Reading a minibinder interface against a fungal DUF5648 protein

We start with a 93-residue minibinder that lays its beta sheet and adjoining loops against the target, a DUF5648 domain-containing protein from the Strophariaceae. All structures and effects here come from structure prediction, with no binding ever measured.

The target sequence, which may be one domain of the protein: MYIIFTVFATLLTQAAFGQARALPQRRSAETCADPSLAVVWTEAYAPANTAHTVAPRWLLSADASTQFEGDMFLAWQTPQDFTIPFYRLFNPTTTDWILAISTDGTAPIVQGFRDATIVGYAYSTQVCGSVPLLGASLPSRDDHYYTTSANDHTSLLANGWVDAEIAVFVLPLPSGMYSLPLLEEPNDNQS

The starting binder: MSNIKIKEVEINPYGSIHVYISADKYFVDVVKLDGEKEDSLVEVNVFKKSGTLLTSLEFTGSSEIDEVIEKLKSFFDKEELDFIKFILKLLLQ

This is the structural model for those sequences.
Amino acid sequence: MYIIFTVFATLLTQAAFGQARALPQRRSAETCADPSLAVVWTEAYAPANTAHTVAPRWLLSADASTQFEGDMFLAWQTPQDFTIPFYRLFNPTTTDWILAISTDGTAPIVQGFRDATIVGYAYSTQVCGSVPLLGASLPSRDDHYYTTSANDHTSLLANGWVDAEIAVFVLPLPSGMYSLPLLEEPNDNQS
Amino acid sequence: MSNIKIKEVEINPYGSIHVYISADKYFVDVVKLDGEKEDSLVEVNVFKKSGTLLTSLEFTGSSEIDEVIEKLKSFFDKEELDFIKFILKLLLQ
Repeated sequence: MYIIFTVFATLLTQAAFGQARALPQRRSAETCADPSLAVVWTEAYAPANTAHTVAPRWLLSADASTQFEGDMFLAWQTPQDFTIPFYRLFNPTTTDWILAISTDGTAPIVQGFRDATIVGYAYSTQVCGSVPLLGASLPSRDDHYYTTSANDHTSLLANGWVDAEIAVFVLPLPSGMYSLPLLEEPNDNQS
Repeated sequence: MSNIKIKEVEINPYGSIHVYISADKYFVDVVKLDGEKEDSLVEVNVFKKSGTLLTSLEFTGSSEIDEVIEKLKSFFDKEELDFIKFILKLLLQ
């Protein structure tokens, strides 16, 4: 019949986010932004600047000045309850990008960096199944890298990068969710 | 002559469908929550090409499409509005 994946999809959806904690079936005190309004973000690299950043995948056009580097997460581009804005800043001397949050409701100030622009919205604490967006810097190349992969972050630190943790928490891209067999006849043709 | 087109379609793991549209001056994200029900919330988000959000409109059914299109007239020409209207109707059928 049809439907190993009807039951499968329901259970996996809840499990995929909340291995240690369940996003939206979480404890009753936890309130979450709507993850269906989030968009996919990816790592991007600009070789001319030797600089990394993260951006919504759909906004990256066929811009030959940037390359997709593939590590992906979910975060919002529209204001959401329970989230804070995060900013990207640029240092025109070093051609480096950083992410920063505001601590007082105004655009963050970082020495040498300017043009603070809101680029997204995410959690300020680890709630609703979110994970840290980990940062590392390589001062010898004036570069910052951001990833949700603890293994990749550890590898960067082992290779001379310096921890540059930021205070935002994003949604992990759930493994297996896209592999729902596209039950377009949801139940059925299969029905 | 407008160059409006679908830039990308993204299926969110939580069941929403995002249809990203490139128009002459703006980008549009049309997101339908829940993907499968006519009562689903639909959100239309208009962005500058830089990624700055300009407006966000919400509605729940095909009967509201004409009102949403009227609110979008300040951003888009007739051909672009007809394209967006077609996408909204397709998502809500």

The binder's N12, Y14, S16 and H18 gather around the target's P35 to A38, largely through hydrogen bonds to its backbone. Binder residues Y20, F27 and F47 rest against the target's W58, while E8 and E10 form salt bridges with its R57. Further along, the binder's N45 and L53 lie on the target's T78. Each variant makes substitutions in the binder and is compared with the incumbent, the best design so far.

We begin with K71E, a charge reversal in the binder's helix, where the lysine makes no lasting target contact. It is predicted to be neutral. The pose shifts, but the glutamate finds no steady partner either, so charge here seems to matter little.

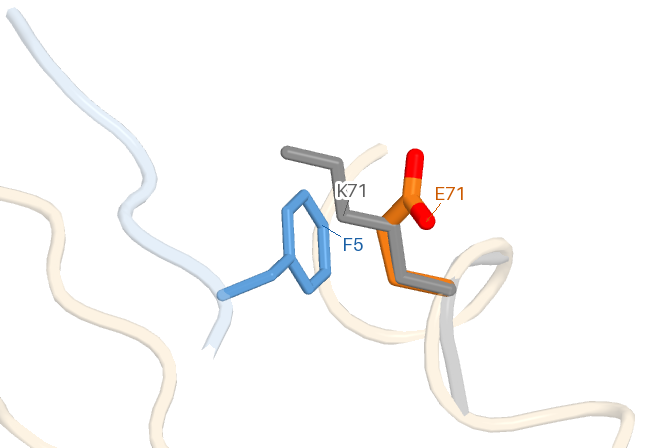
K71E near the target's F5, with the old side chain gray, the new one orange and target residues blue. The close-ups each come from a single predicted structure, whose polar contacts are dashed; the text goes by what most predictions agree on, which may be fewer bonds.

In P13A/E43K, the loop proline being replaced sits against the target's L74, P174, M177 and Y178, and the glutamate grazes its L37 and T78. Predicted binding is essentially unchanged. A13 keeps only the target's P174, but K43 settles on its L37 and the binder's first strand gains hydrogen bonds to target residues S179 and L180. Gains may be offsetting losses.

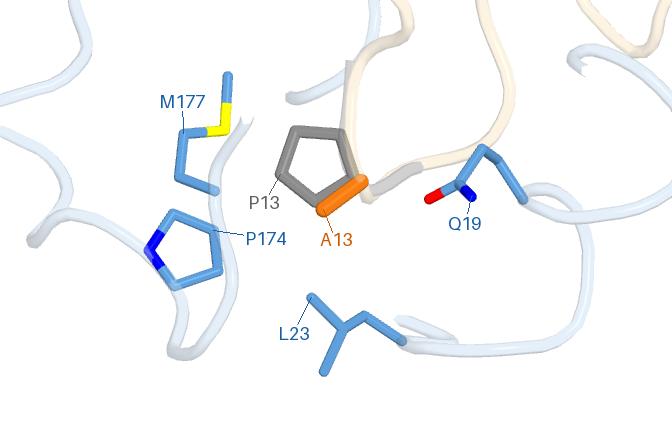
P13A with the target's Q19, L23, P174 and M177.

F27W enlarges a ring on the third strand that rests on the target's W58 and L59. This variant is expected to be a weaker binder. The tryptophan trades the target's L59 for A62, and the binder's K7 stops packing on target W58. The larger ring probably disturbs the fit of its neighbors.

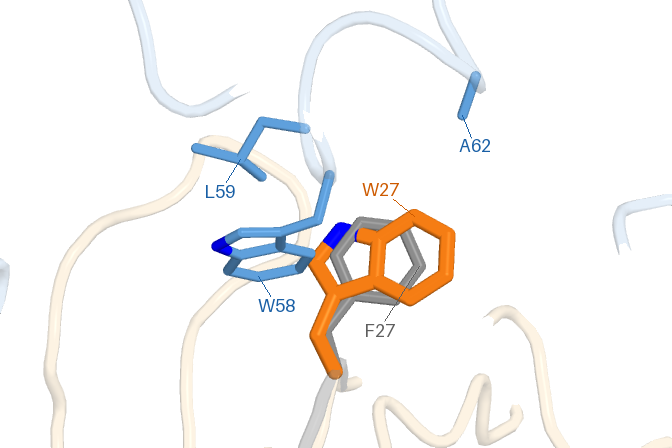
F27W with the target's W58, L59 and A62.

Next is E8P/L33A. The glutamate pairs with the target's R57 and lies against its W58, and the leucine touches its L37. Together the substitutions are predicted to impair binding. P8 holds no steady contact, and A33 has only a backbone hydrogen bond to the target's S36. Proline removes a charge and suits strands poorly, which makes it a plausible cause, though the pair does not isolate it.

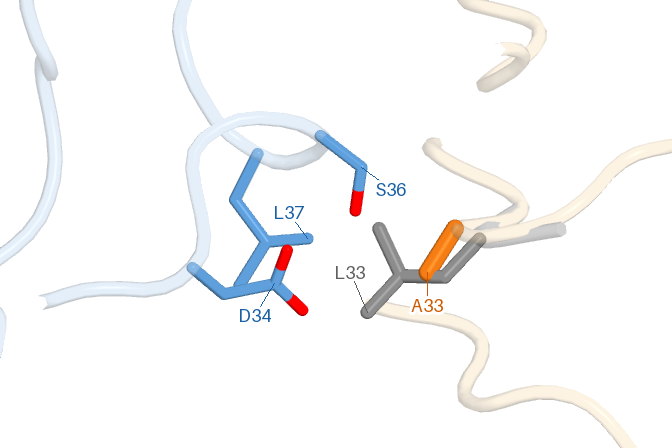
L33A with the target's D34, S36 and L37.

E36M/L53G changes two loop residues, a glutamate with no stable target contact and the leucine lying on the target's T78. The combination is predicted to be deleterious. Neither new residue engages the target. Glycine gives up the packing and may loosen the loop, although the methionine could also contribute.

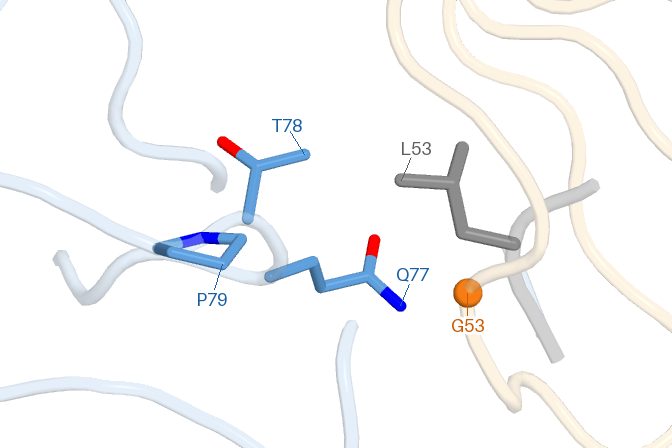
L53G with the target's Q77, T78 and P79.

In Y14M/S16Y, the original tyrosine covers the target's P35, S36 and L74, and the serine hydrogen-bonds to the backbone of that same S36. The predicted effect is neutral. M14 loses the target's L74, while Y16 hydrogen-bonds to its S36 and reaches its L37. The binder's N12 loses some contacts and K7 gains others, so this region apparently accommodates large, uncharged replacements by rearranging.

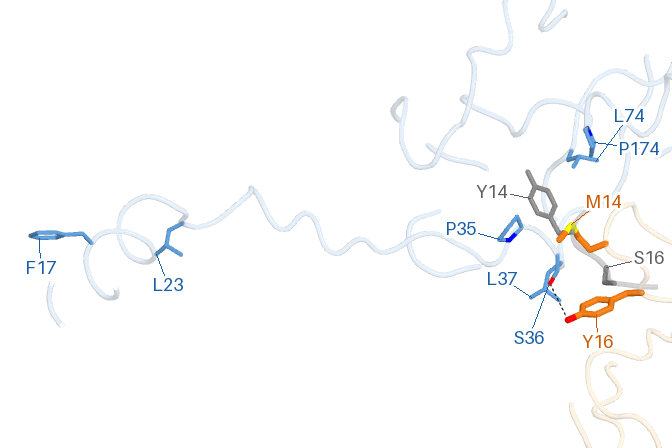
Y14M/S16Y with target residues including P35, S36, L37 and L74.

V31E puts a charge where a valine on the third strand meets the target's L37. It is predicted neither to improve nor to impair binding. The glutamate only brushes the target's S36 and L37, and the binder adopts a different pose, so this says little about whether the original arrangement accepts a charge here.

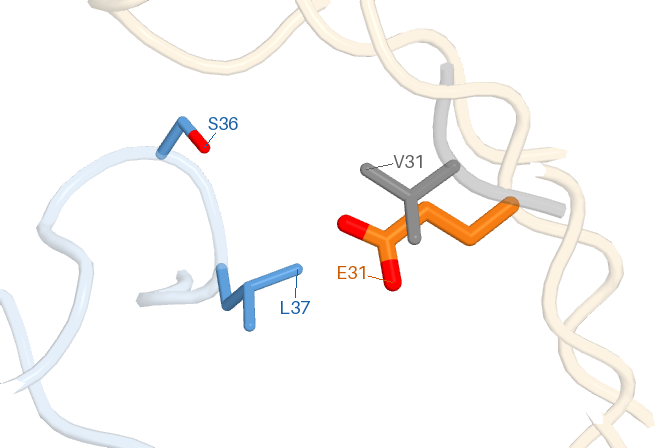
V31E with the target's S36 and L37.

Y20W replaces the tyrosine on the second strand that leans on the target's W58. It is predicted to impair binding severely. The new ring still touches the target's W58, and the binder's H18 even gains a contact with target V39. The contacts do not explain the loss, though a double ring may be too bulky for this spot.

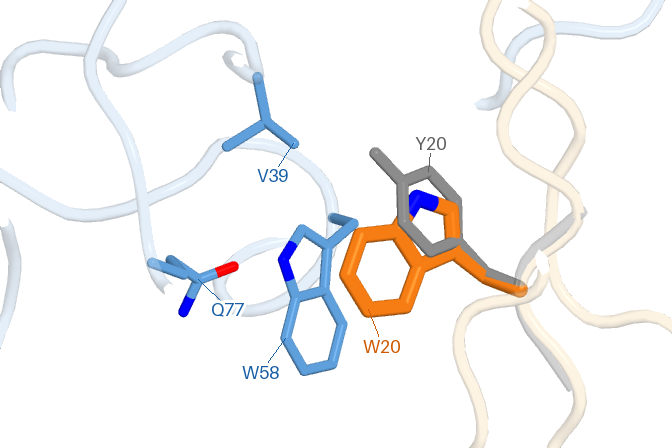
Y20W with the target's V39, W58 and Q77.

L41I/E43Q alters the fourth strand, where the leucine has no regular target partner and the glutamate skims the target's L37 and T78. The pair is predicted to be beneficial, and it becomes the incumbent. Q43 now packs on the target's L37 and I41 just reaches its R26, although the binder's K7 and P13 give up some packing. An uncharged amide may sit better beside leucine than a carboxylate does, and isoleucine favors strands, but we cannot divide the credit.

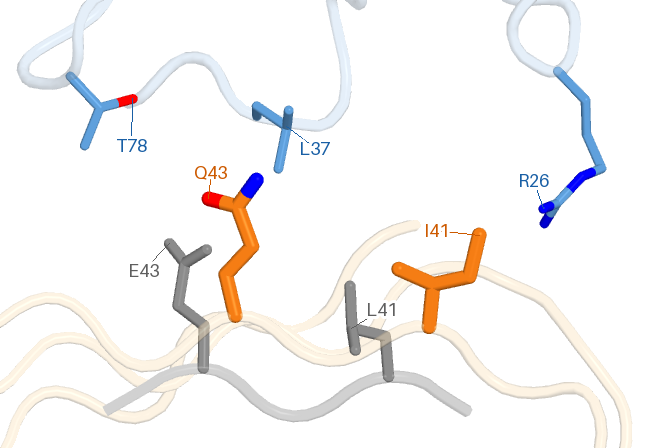
L41I/E43Q with the target's R26, L37 and T78.

On this new background, S16D replaces the serine that nestles against the target's S36 and bonds to its backbone. The result is expected to be a much weaker binder. Aspartate hardly reaches the target's S36, and the binder's N12 loses its hydrogen bond to target P35. Since tyrosine was accommodated here alongside Y14M, charge is a likelier problem than size: aspartate cannot donate a hydrogen bond to a backbone carbonyl, and it is costly to bury.

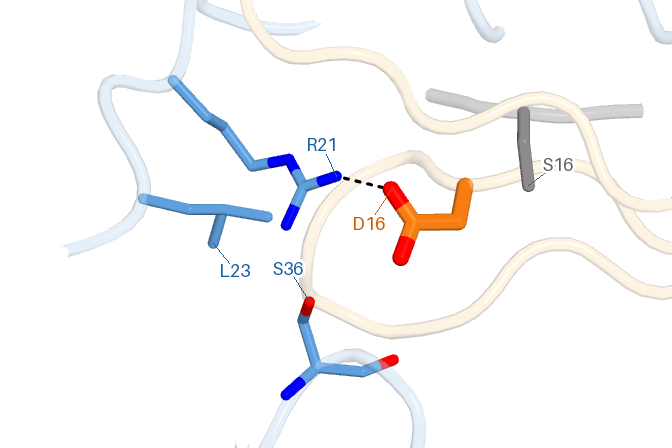
S16D with the target's R21, L23 and S36.

Y14R exchanges the ring lying across the target's P35, S36 and L74 for a long, positive side chain. This is predicted to be deleterious. Arginine keeps the target's P35 and L74 but loses S36, and the binder's N12 again lets go of target P35. Given the earlier methionine variant, this largely nonpolar patch seems to prefer an uncharged partner.

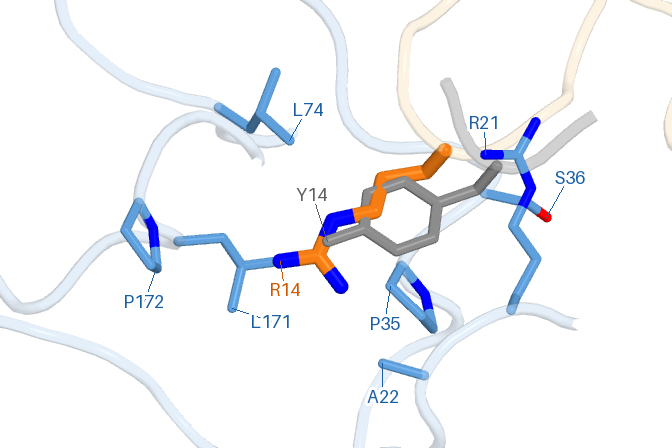
Y14R with target residues including P35, S36 and L74.

With L53Y we return to the loop leucine on the target's T78. The substitution is predicted to improve binding, and we carry it forward. Tyrosine covers both T78 and P79 of the target, and the binder's K7 regains its packing on target W58. Aromatic rings stack well against proline, which probably explains the value of the extra reach.

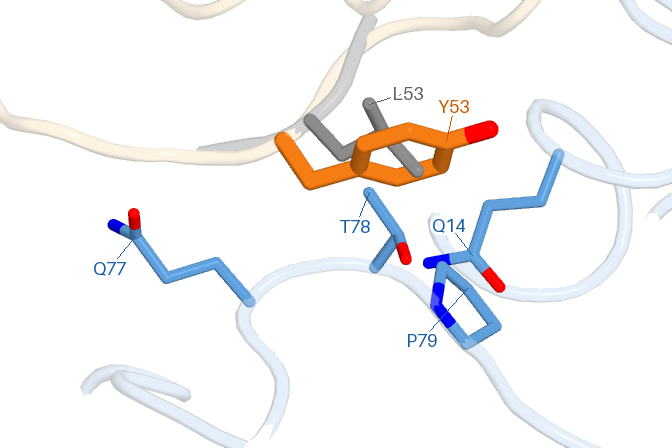
L53Y with the target's Q14, Q77, T78 and P79.

L33N/E58P replaces the leucine beside the target's L37 and a glutamate on the fifth strand that grazes its R21 and A22. The variant is expected to bind about as well as the incumbent. N33 only skims the target's S36, and P58 has no steady contact. The leucine therefore looks dispensable, which points, tentatively, to E8P as the trouble in E8P/L33A.

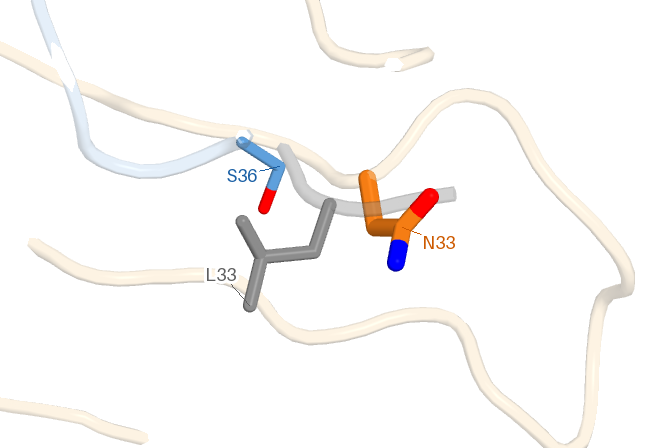
L33N with the target's S36.

S56D adds a negative charge on the fifth strand, where serine makes glancing contact with the target's T78. The model expects a weaker binder. Aspartate has no lasting target contact, and the pose shifts. So small a contact loss hardly explains the result, though aspartate's poor fit in beta strands may play a part.

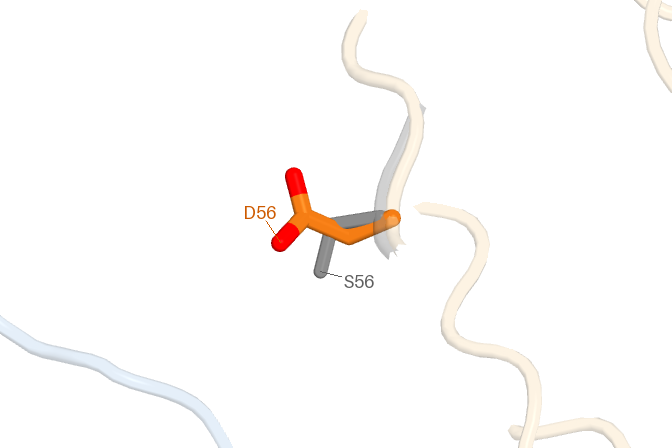
S56D, with no target residue close enough to be drawn.

Y20F removes the hydroxyl from a tyrosine that, in the incumbent, touches the target's V39 and W58. It is predicted to be beneficial and gives us a new incumbent. Phenylalanine keeps both contacts, and the binder's E10 now also packs on target V39. Taken with Y20W, this suggests a snug, nonpolar site that suits a single ring with no polar tip.

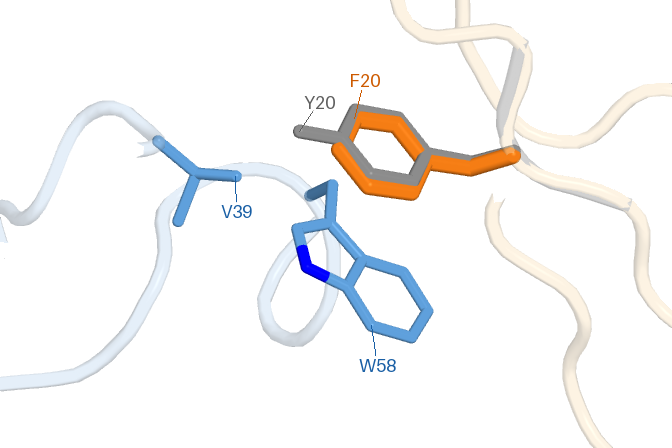
Y20F with the target's V39 and W58.

In H18V/Y53M, the histidine being replaced hydrogen-bonds to the backbone of the target's S36 and A38 and rests on its L37, while the tyrosine covers its T78 and P79. The pair is predicted to be strongly deleterious. No reliable pose emerges, so we cannot read new contacts. Valine cannot make the histidine's hydrogen bonds and methionine lacks the tyrosine's flat face, so either loss, or both, could be responsible.

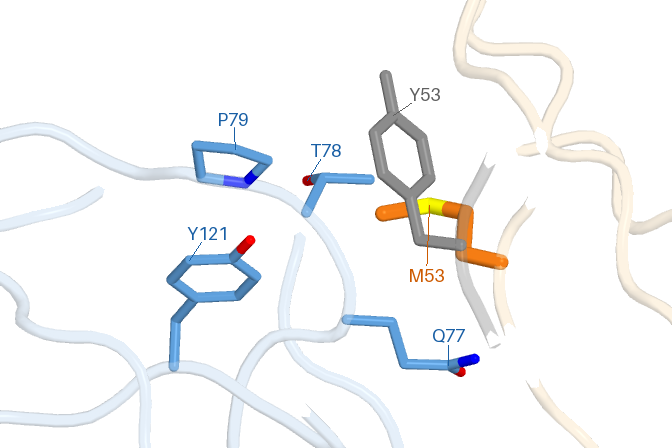
Y53M with the target's Q77, T78, P79 and Y121.

E10F replaces a glutamate that lies on the target's V39 and V40, bonds to the V40 backbone and pairs with its R57. Predicted binding stays about level. The ring packs on the target's V40, M177 and S179, and the binder's first strand picks up more of the target's tail. New packing seems to compensate for lost polar contacts.

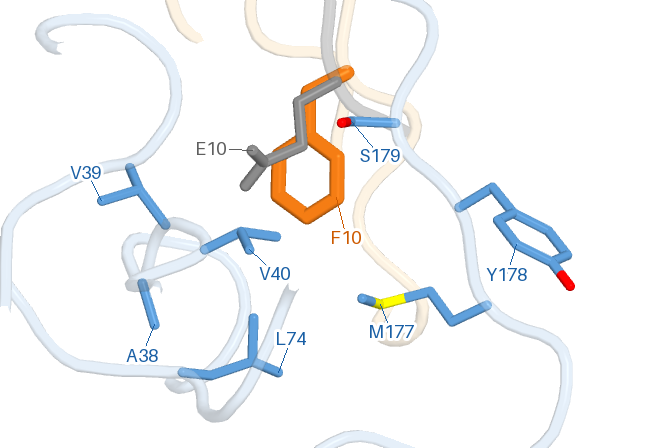
E10F with target residues including V39, V40, M177 and S179.

I11R/G51Y changes an isoleucine with no steady target contact and a loop glycine that just brushes the target's L59 and Q77. The pair is predicted to be neutral. R11 stays unengaged, whereas Y51 packs against the target's P56, W58, L59, Q77 and V119, with hydrogen bonds to Q77 and the V119 backbone. Meanwhile the binder's K7 loses hydrogen bonds and E8 loses its salt bridge, so the new contacts may come at the expense of old ones.

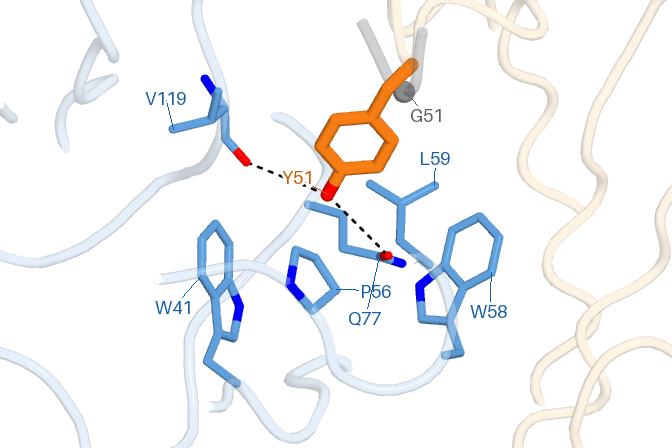
G51Y with the target's W41, P56, W58, L59, Q77 and V119.

The best design overall carries Y20F/L41I/E43Q/L53Y. It has a confidently modelled interface and is expected to be a much stronger binder than the start.

Its sequence: MSNIKIKEVEINPYGSIHVFISADKYFVDVVKLDGEKEDSIVQVNVFKKSGTYLTSLEFTGSSEIDEVIEKLKSFFDKEELDFIKFILKLLLQ

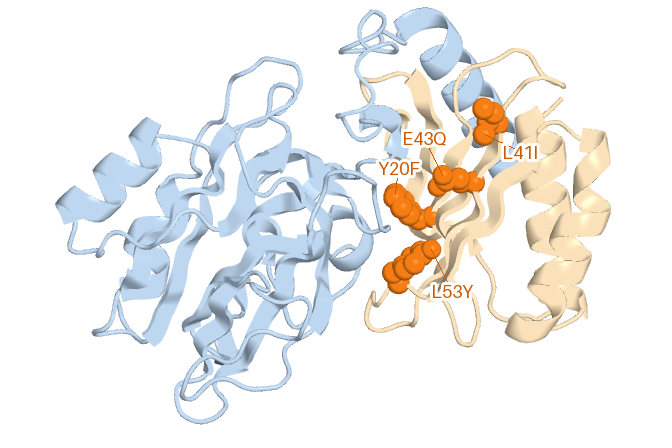
The final complex, with the target pale blue, the binder pale orange and the side chains that differ from the start as orange spheres.

So what does this target want? Around its W58, the predictions favor phenylalanine at binder positions 20 and 27, with K7 alongside and E8 pairing with the target's R57. Along the target's P35 to A38, they favor keeping the binder's N12, S16 and H18 as hydrogen-bonding partners for the backbone, with a large, uncharged side chain at 14. They also favor tyrosine at 53 over the target's T78 and P79, and glutamine at 43 against its L37, together with isoleucine at 41.

Binder positions 10, 13 and 33 look more forgiving. The predictions argue against tryptophan at 20 or 27, arginine at 14 and aspartate at 16 or 56, and, less certainly, against proline at 8 or glycine at 53. Added contacts help predicted binding most plausibly when the existing ones stay in place.